The target is a bacterial YdhG-like domain-containing protein.

Target sequence: MAKNKTIPTKNSVADFLAGVADPGRRADCIRLAEIMTKETGYEPEMWGTAIVGFGSYDYKYESGHEGSAPLVAFSPRSNAISLYTSIESEEREQLREQLGKHKSGKGCIYISKLSDVNQPVLEKLIKASVKHLRKKYPAPGK

Starting nanobody, numbered sequentially rather than by an antibody scheme: QVQLVESGGGLVQAEGSLRLSCLVSGDVPDVLFLGWYRQAPGKQREFVARIFISGATQYADSVRGRFTISKDNSKKTLYLQMGSLQPEDTAVYYCRLGLGGDYWGQGTQVTVSS

Co-folded model of the target and the binder:
Amino acid sequence: MAKNKTIPTKNSVADFLAGVADPGRRADCIRLAEIMTKETGYEPEMWGTAIVGFGSYDYKYESGHEGSAPLVAFSPRSNAISLYTSIESEEREQLREQLGKHKSGKGCIYISKLSDVNQPVLEKLIKASVKHLRKKYPAPGK
Amino acid sequence: QVQLVESGGGLVQAEGSLRLSCLVSGDVPDVLFLGWYRQAPGKQREFVARIFISGATQYADSVRGRFTISKDNSKKTLYLQMGSLQPEDTAVYYCRLGLGGDYWGQGTQVTVSS
């Protein structure tokens, strides 16, 4: 939990990324944060203990369970970086196929390193994911 | 503790220019970017420009081509050169350090008269 209204206003993302042991993955995560900030306009925020997220949307499941999720996000893993841009649409599937070296999993894309990725395609994929989520979950104007 | 002190605001006629400065002092954390935001009366604070630690820049569409962000690391100062100012640019301008969190200056007023 934690949300985090009472934590210091600095460097919780910075502390998390500094803790990524592999220097190459750490540098890639910093670069991803820049790319996602630039393409979404949202500053990075920690979601839970391991996800760096950008923006948010609110959802409600048929069970009545409610929550929030970032519009796009990434998470450094021991041997990969997870990209959370997996809301499905025809446009996103076409972009994903052009992304470069990656693996697809349950709701996310795994990359080994950012240099394996076509950055212009990644940028378009990020924008498309935000557009899709904003259409499906319109912002309340906050 | 980090401190952000803006200066350079004032009253200027339309089509005029101003240069804002933001002195960054104290124990500056690792940051993703330094930036400028503004808030006009009755409106929400909005993004104006940012410069990433990589050197890349980003501008709001409303100021692109008229404003230039830059920094001088030796002077620990962030700049915003504002040209072709219009009355719609009237606002309090705030300096910000970004990696999430609440690093804002106190603001400097820019007023553009017609």
């Amino acid at each position: 939990m934690a949300k985090n209204k009472t934590i210091p206003t600095k460097n919780s993302v910075a502390d998390f990324l500094a803790g990524v042991a592999d220097p190459g993955r750490r540098a890639d995560c910093i670069r991803l944060a820049e790319i996602m900030t630039k393409e979404t306009g949202y500053e990075p925020e920690m979601w839970g203990t391991a996800i760096v997220g950008f923006g948010s949307y609110d959802y409600k499941y048929e069970s009545g369970h409610e929550g929030s999720a970032p519009l796009v996000a990434f998470s450094p893993r021991s041997n990969a970086i997870s990209l959370y841009t997996s809301i499905e649409s025809e446009e996103r599937e076409q972009l994903r196929e052009q992304l470069g070296k990656h693996k697809s999993g349950k709701g996310c894309i795994y990359i080994s390193k950012l240099s394996d990725v076509n950055q212009p395609v990644l940028e378009k994929l990020i924008k498309a994911s935000v557009k899709h989520l904003r259409k499906k979950y319109p912002a309340p104007g906050k | 503790q980090v401190q952000l002190v803006e200066s350079g605001g004032g009253l200027v006629q339309a089509e005029g220019s101003l240069r804002l400065s933001c002195l960054v002092s104290g124990d500056v954390p690792d940051v993703l970017f330094l930036g400028w935001y503004r808030q006009a009366p009755g409106k929400q604070r909005e993004f104006v420009a940012r410069i990433f630690i990589s050197g890349a820049t980003q501008y709001a569409d409303s100021v692109r081509g008229r404003f230039t962000i830059s920094k001088d690391n030796s002077k620990k100062t962030l700049y915003l050169q504002m040209g072709s100012l219009q009355p719609e640019d009237t606002a309090v301008y705030y300096c910000r350090l970004g990696l999430g969190g609440d690093y804002w200056g106190q603001g400097t007023q820019v007023t553009v008269s017609s």

All structures and binding effects described here are computed, not measured.

## Round 1: Gly100 to Leu

The binder's Gly100, in CDR3, has no steady contact with the target. With Leu there, the design is predicted to bind far worse, and no reliable pose emerges. The loop, as it sits in this design, may be unable to accommodate the side chain.

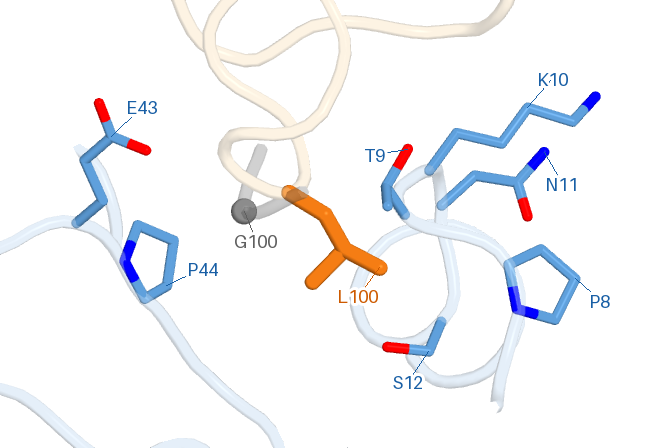
Gly100 to Leu, overlaid on the earlier pose near target Lys10, Asn11 and Glu43, with the old side chain gray, the new one orange and target residues blue. These views use one predicted model apiece and draw its polar contacts as dashes; the text follows the consensus of the predictions, so the two can differ.

## Round 2: Gly101 to Ile

The neighboring Gly101 also lacks a lasting contact. Ile is predicted to diminish binding and leaves the pose uncertain. Its branched side chain restricts the backbone, perhaps in a way that does not suit the current loop.

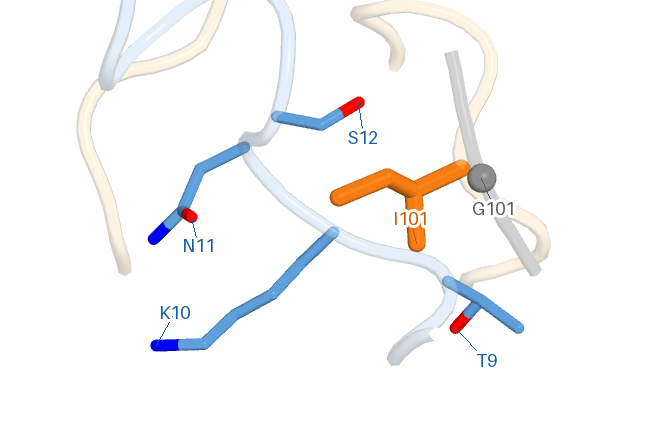
Gly101 to Ile, overlaid on the earlier pose near target Thr9 through Ser12.

## Round 3: Ser54 to Leu

In CDR2, the binder's Ser54 hydrogen-bonds to target Glu34. The replacement is predicted to be very harmful, with no dependable pose. Leu removes the hydroxyl and adds bulk beside a charged helix surface, and either could matter.

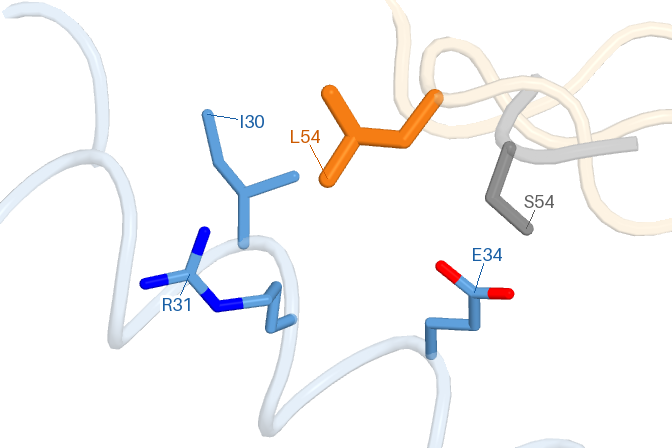
Ser54 to Leu, with target Ile30, Arg31 and Glu34.

## Round 4: Phe52 to Arg

The binder's Phe52, also in CDR2, rests against Glu34, Thr37 and Lys38 on a target helix. Arg is predicted to be strongly deleterious, and the complex is not modelled convincingly. A flat ring probably covers the nonpolar parts of these side chains better than a flexible, charged chain can.

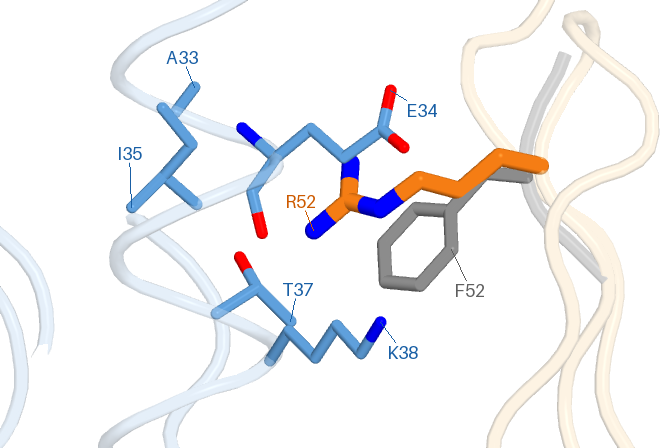
Phe52 to Arg, overlaid on the earlier pose near target Glu34, Thr37 and Lys38.

## Round 5: Arg50 to Leu

Arg50 of CDR2 lies against target Thr37. The Leu variant is predicted to bind much worse and finds no clear pose. Hydrophobic packing alone seems insufficient here, so Arg's reach or charge may be needed.

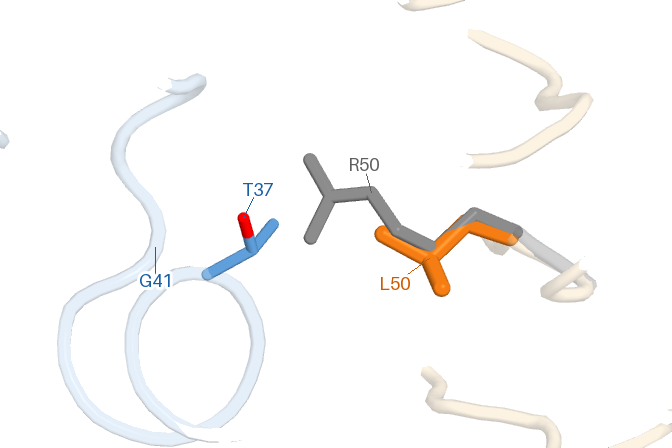
Arg50 to Leu, overlaid on the earlier pose near target Thr37 and Gly41.

## Round 6: Ala56 to Pro

Ala56 of CDR2 only grazes target Glu34. Pro is predicted to be neutral, and the starting design remains the running best. The ring brushes target Glu34 and Lys38, apparently too lightly to add anything.

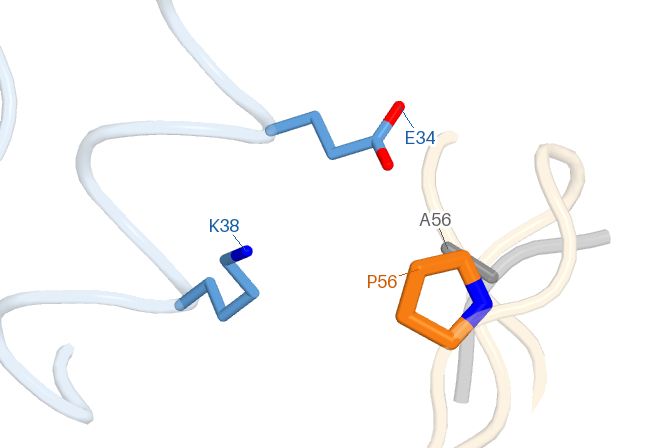
Ala56 to Pro, with target Glu34 and Lys38.

## Round 7: Gly100 to Leu and Tyr103 to Ser

Neither of these CDR3 residues touches the target consistently. Together, the replacements are predicted to diminish binding sharply, leaving no reliable pose. Leu100 alone does likewise in round 1, so Ser103 offers no rescue, and its own effect is unknown.

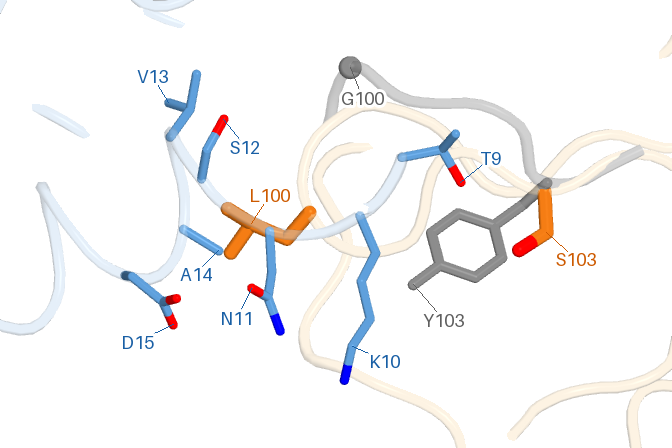
Gly100 to Leu and Tyr103 to Ser, overlaid on the earlier pose near target Thr9 through Asp15.

## Round 8: Arg50 to Thr

This round returns to the binder's Arg50, which contacts target Thr37. Thr is predicted to be highly deleterious, and the pose is unresolved. A small polar residue does no better than Leu, again suggesting a need for length or positive charge.

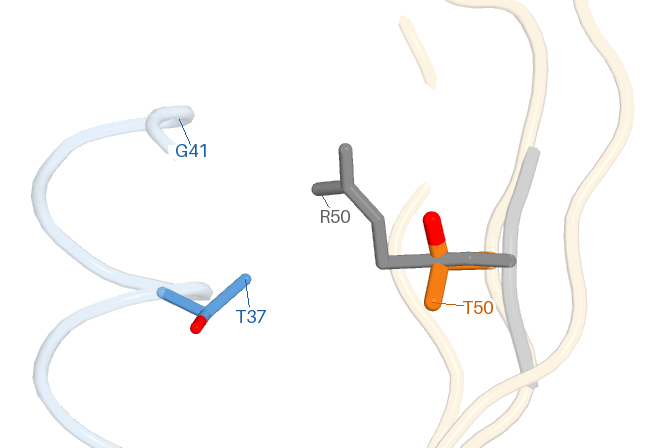
Arg50 to Thr, overlaid on the earlier pose near target Thr37 and Gly41.

## Round 9: Gly98 to Pro

Gly98 in CDR3 makes no persistent contact with the target. Pro is predicted to boost binding, and this variant becomes the running best.

Pro98 packs against Glu43 in a target loop. In CDR1, the binder's Leu32 leaves target Ala33, Glu34 and Pro44 for Ile30, while its Phe33 picks up target Pro44. Proline may help both through its own contact and by stiffening CDR3 in a useful shape.

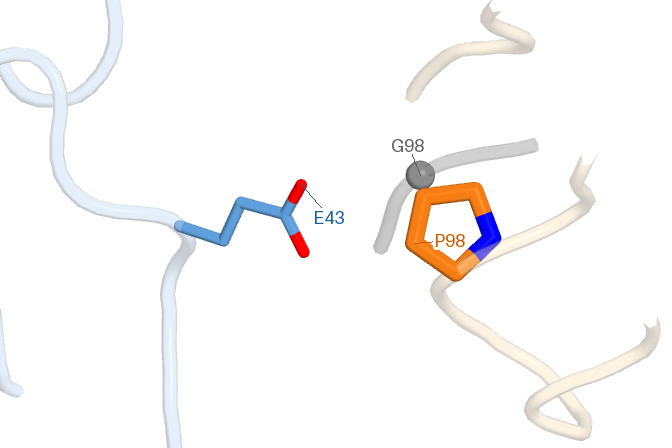
Gly98 to Pro, with target Glu43.

## Round 10: Leu32 to Ala and Gly100 to Leu

In the running best, the binder's Leu32 sits against target Val13, Leu17 and Ile30, and Gly100 skims target Lys10 and Asn11. The pair is predicted to be beneficial, and both replacements join Pro98 in the running best.

The pose shifts. Leu100 packs against target Ile30, while Ala32 only brushes Ile30 and Glu34. The binder's Phe33 moves from target Glu43 and Pro44 to Glu34 and Thr37, its framework Tyr37 gains packing with Glu43, and its Ser54 loses the hydrogen bond to Glu34.

Shrinking residue 32 may free room for Leu100 on the hydrophobic patch. Neither replacement is tested alone alongside Pro98, however, so the credit cannot be divided, and Pro98 may also explain the contrast with round 1.

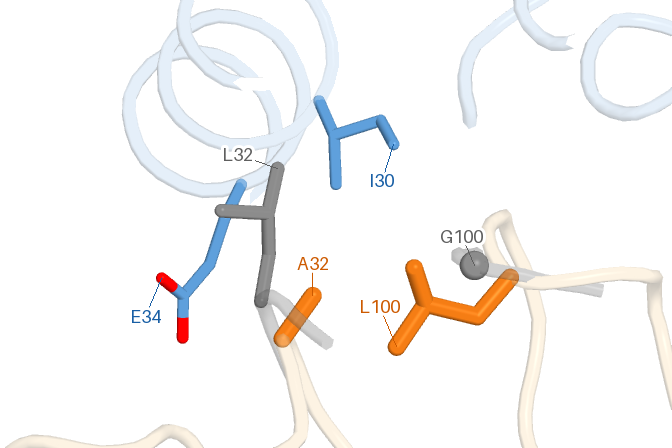
Leu32 to Ala and Gly100 to Leu, with target Ile30 and Glu34 and the old binder overlaid on the new pose.

## Round 11: Leu99 to Asn

Leu99 of CDR3 now nestles against target Ile30 and Ala33. With Asn, the design is predicted to bind far worse.

The pose moves, and Asn99 forms a backbone-to-backbone hydrogen bond with target Ala14. The binder's Pro29 and Val31 also reach Ala14, and Val31 meets Ile30. Meanwhile, CDR2 loses the contacts of Arg50 with target Glu43, Ile53 with Glu34 and Gln58 with the Thr37 backbone. A polar amide likely cannot stand in for Leu as a hydrophobic anchor.

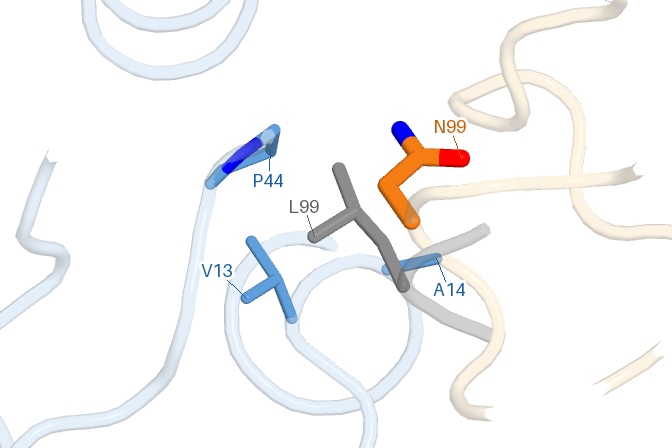
Leu99 to Asn, with target Val13, Ala14 and Pro44 and the old binder overlaid on the new pose.

## Round 12: Phe52 to Leu and Gln58 to Trp

The binder's Phe52 covers target Glu34, Thr37 and Lys38, and Gln58, also in CDR2, hydrogen-bonds to the backbone of Thr37 and Lys38. The combination is predicted to be very harmful and yields no trustworthy pose. It removes both a ring and a hydrogen-bonding amide, and this round cannot separate their effects.

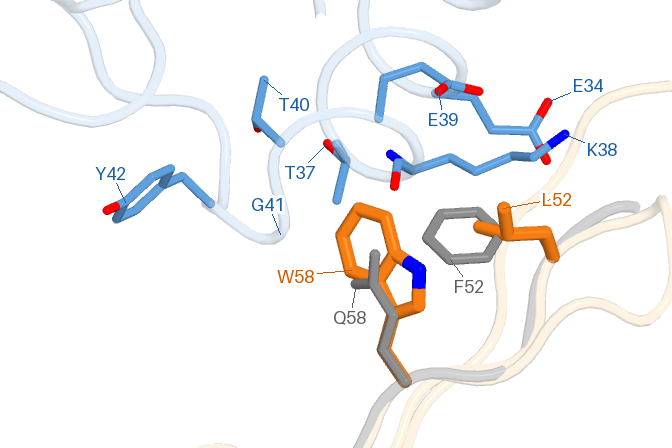
Phe52 to Leu and Gln58 to Trp, overlaid on the earlier pose near target Glu34 and Thr37 through Tyr42.

## Round 13: Phe52 to Leu

Here only the binder's Phe52 changes, at its contact with target Glu34, Thr37 and Lys38. Leu is predicted to diminish binding greatly, again without a clear pose. This suffices to explain round 12, leaving Trp58 unjudged, and suggests that the ring's shape matters beyond its hydrophobicity.

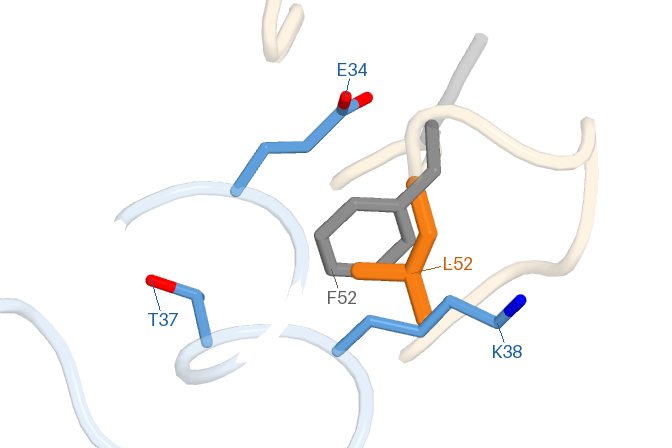
Phe52 to Leu, overlaid on the earlier pose near target Glu34, Thr37 and Lys38.

## Round 14: Ser54 to Trp

The binder's Ser54 now has just a glancing contact with target Lys38. Trp is predicted to be strongly deleterious, and no credible pose forms. With the Glu34 hydrogen bond already gone, bulk is the likelier problem shared by Trp and Leu here.

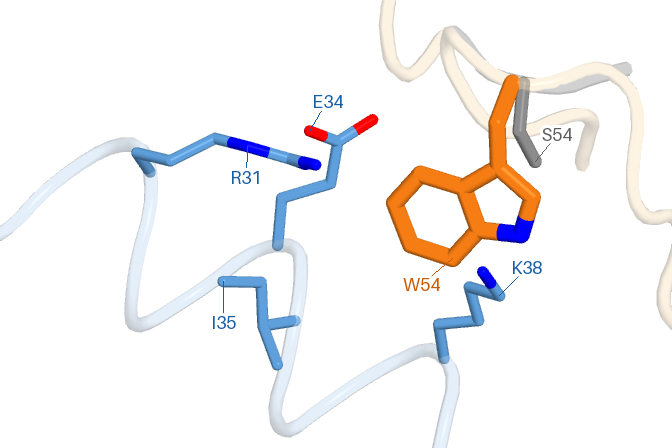
Ser54 to Trp, overlaid on the earlier pose near target Arg31, Glu34 and Lys38.

## Round 15: Phe52 to Leu and Leu100 to Phe

The binder's Phe52 lies across target Glu34, Thr37 and Lys38, while Leu100 contacts target Ile30. The double variant is predicted to bind much worse and has no settled pose. Leu52 alone can account for that, so little is learned about Phe100.

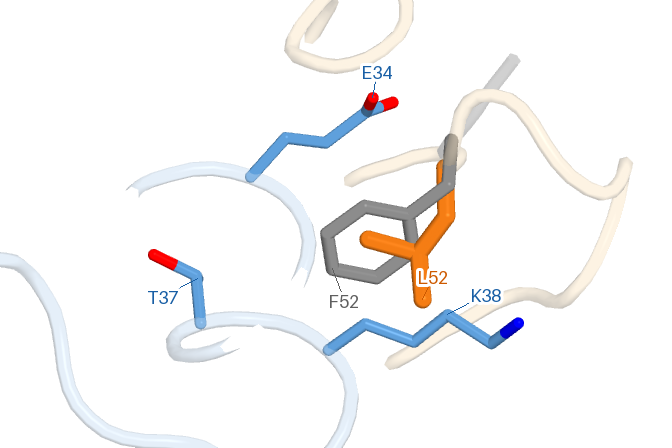
Phe52 to Leu, overlaid on the earlier pose near target Glu34, Thr37 and Lys38.

## Round 16: Gly101 to Ile

Gly101 of CDR3 now lightly touches target Ala14. Ile is predicted to boost binding substantially and is carried into the running best.

Ile101 itself still only grazes Ala14. Elsewhere, the binder's Phe33 gains a backbone hydrogen bond to target Glu34 and packs against Glu43, and Leu99 reaches target Leu17. The salt bridge from binder Arg96 to Glu43 disappears, as does Gln58's hydrogen bond to the target's Thr37 backbone.

The new residue's own contact does not explain the gain. Ile may instead steady a loop shape that is available with Ala32, Pro98 and Leu100 but not in round 2.

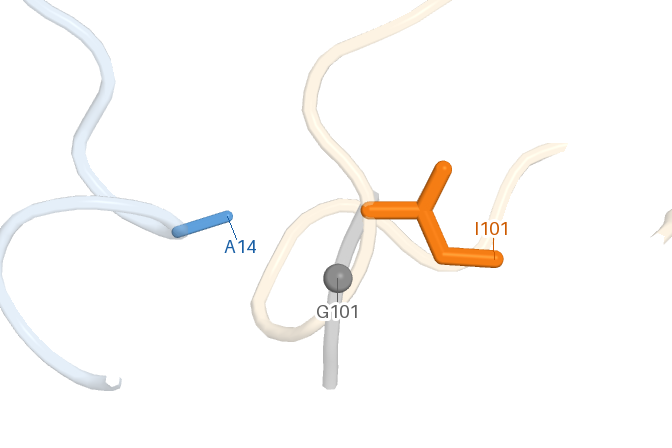
Gly101 to Ile, with target Ala14.

## Round 17: Phe52 to Leu

In the updated running best, the binder's Phe52 still leans on target Glu34, Thr37 and Lys38. Leu is predicted to be very harmful once more, with no reliable pose. The altered CDR3 apparently cannot compensate for the missing ring.

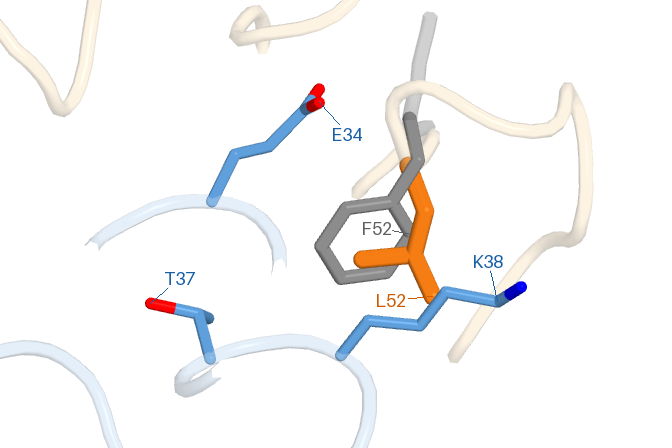
Phe52 to Leu, overlaid on the earlier pose near target Glu34, Thr37 and Lys38.

## Round 18: Val31 to Leu and Phe52 to Asp

Val31 of CDR1 skims target Ile30 and Glu34, and the binder's Phe52 contacts target Glu34, Thr37 and Lys38. These replacements are predicted to diminish binding severely, leaving the pose undetermined. Asp removes the ring and puts a negative charge near Glu34, a plausible cause, though neither replacement is tested alone.

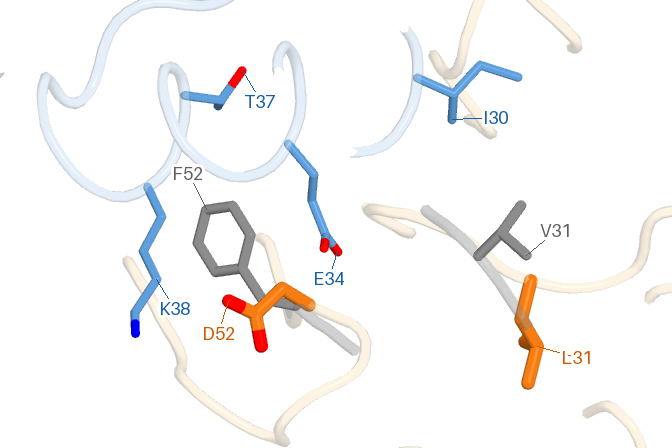
Val31 to Leu and Phe52 to Asp, overlaid on the earlier pose near target Ile30, Glu34, Thr37 and Lys38.

## What the predictions favor

The overall best is the round 16 design, carrying Leu32 to Ala, Gly98 to Pro, Gly100 to Leu and Gly101 to Ile. It is predicted to bind far better than the start, with a confidently modelled interface.

Final sequence: QVQLVESGGGLVQAEGSLRLSCLVSGDVPDVAFLGWYRQAPGKQREFVARIFISGATQYADSVRGRFTISKDNSKKTLYLQMGSLQPEDTAVYYCRLPLLIDYWGQGTQVTVSS

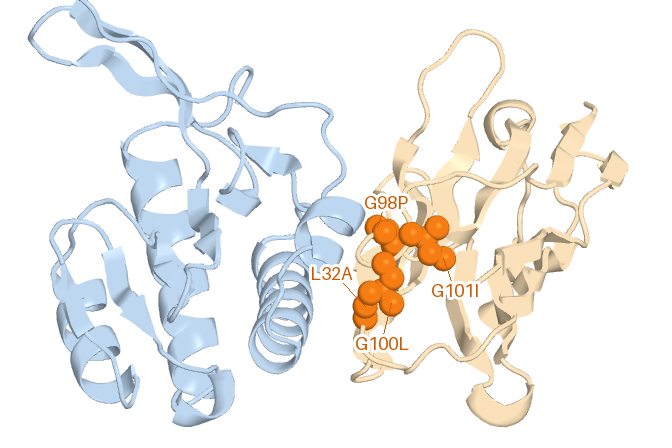
The final complex, with the target pale blue, the binder pale orange and side chains that differ from the start as orange spheres.

On the target helix bearing Glu34, Thr37 and Lys38, the predictions favor an aromatic ring at binder position 52, where Phe outperforms every alternative tried. Around it, the binder's Phe33 and Ile53 make backbone hydrogen bonds to Glu34, and Gln58 bonds to the Lys38 backbone. Target Glu43 suits a long, positive side chain and a hydrogen-bond donor, supplied by the binder's Arg50 and Tyr37.

The target's Leu17, Ile30, Ala33 and Pro44 call for hydrophobic partners, here Leu99 and Leu100. These are favored together with a small Ala32 and a CDR3 probably stiffened by Pro98 and Ile101. The binder's Asp102 lies close to the like-charged target Asp15, a possible weakness that remains untested.

The predictions argue against losing the ring at binder position 52, putting short, uncharged residues at 50, adding bulk at 54 or making 99 polar. They also argue against judging CDR3 replacements out of context, since Leu100 and Ile101 are each predicted to be harmful in the starting design, yet both belong to the best one.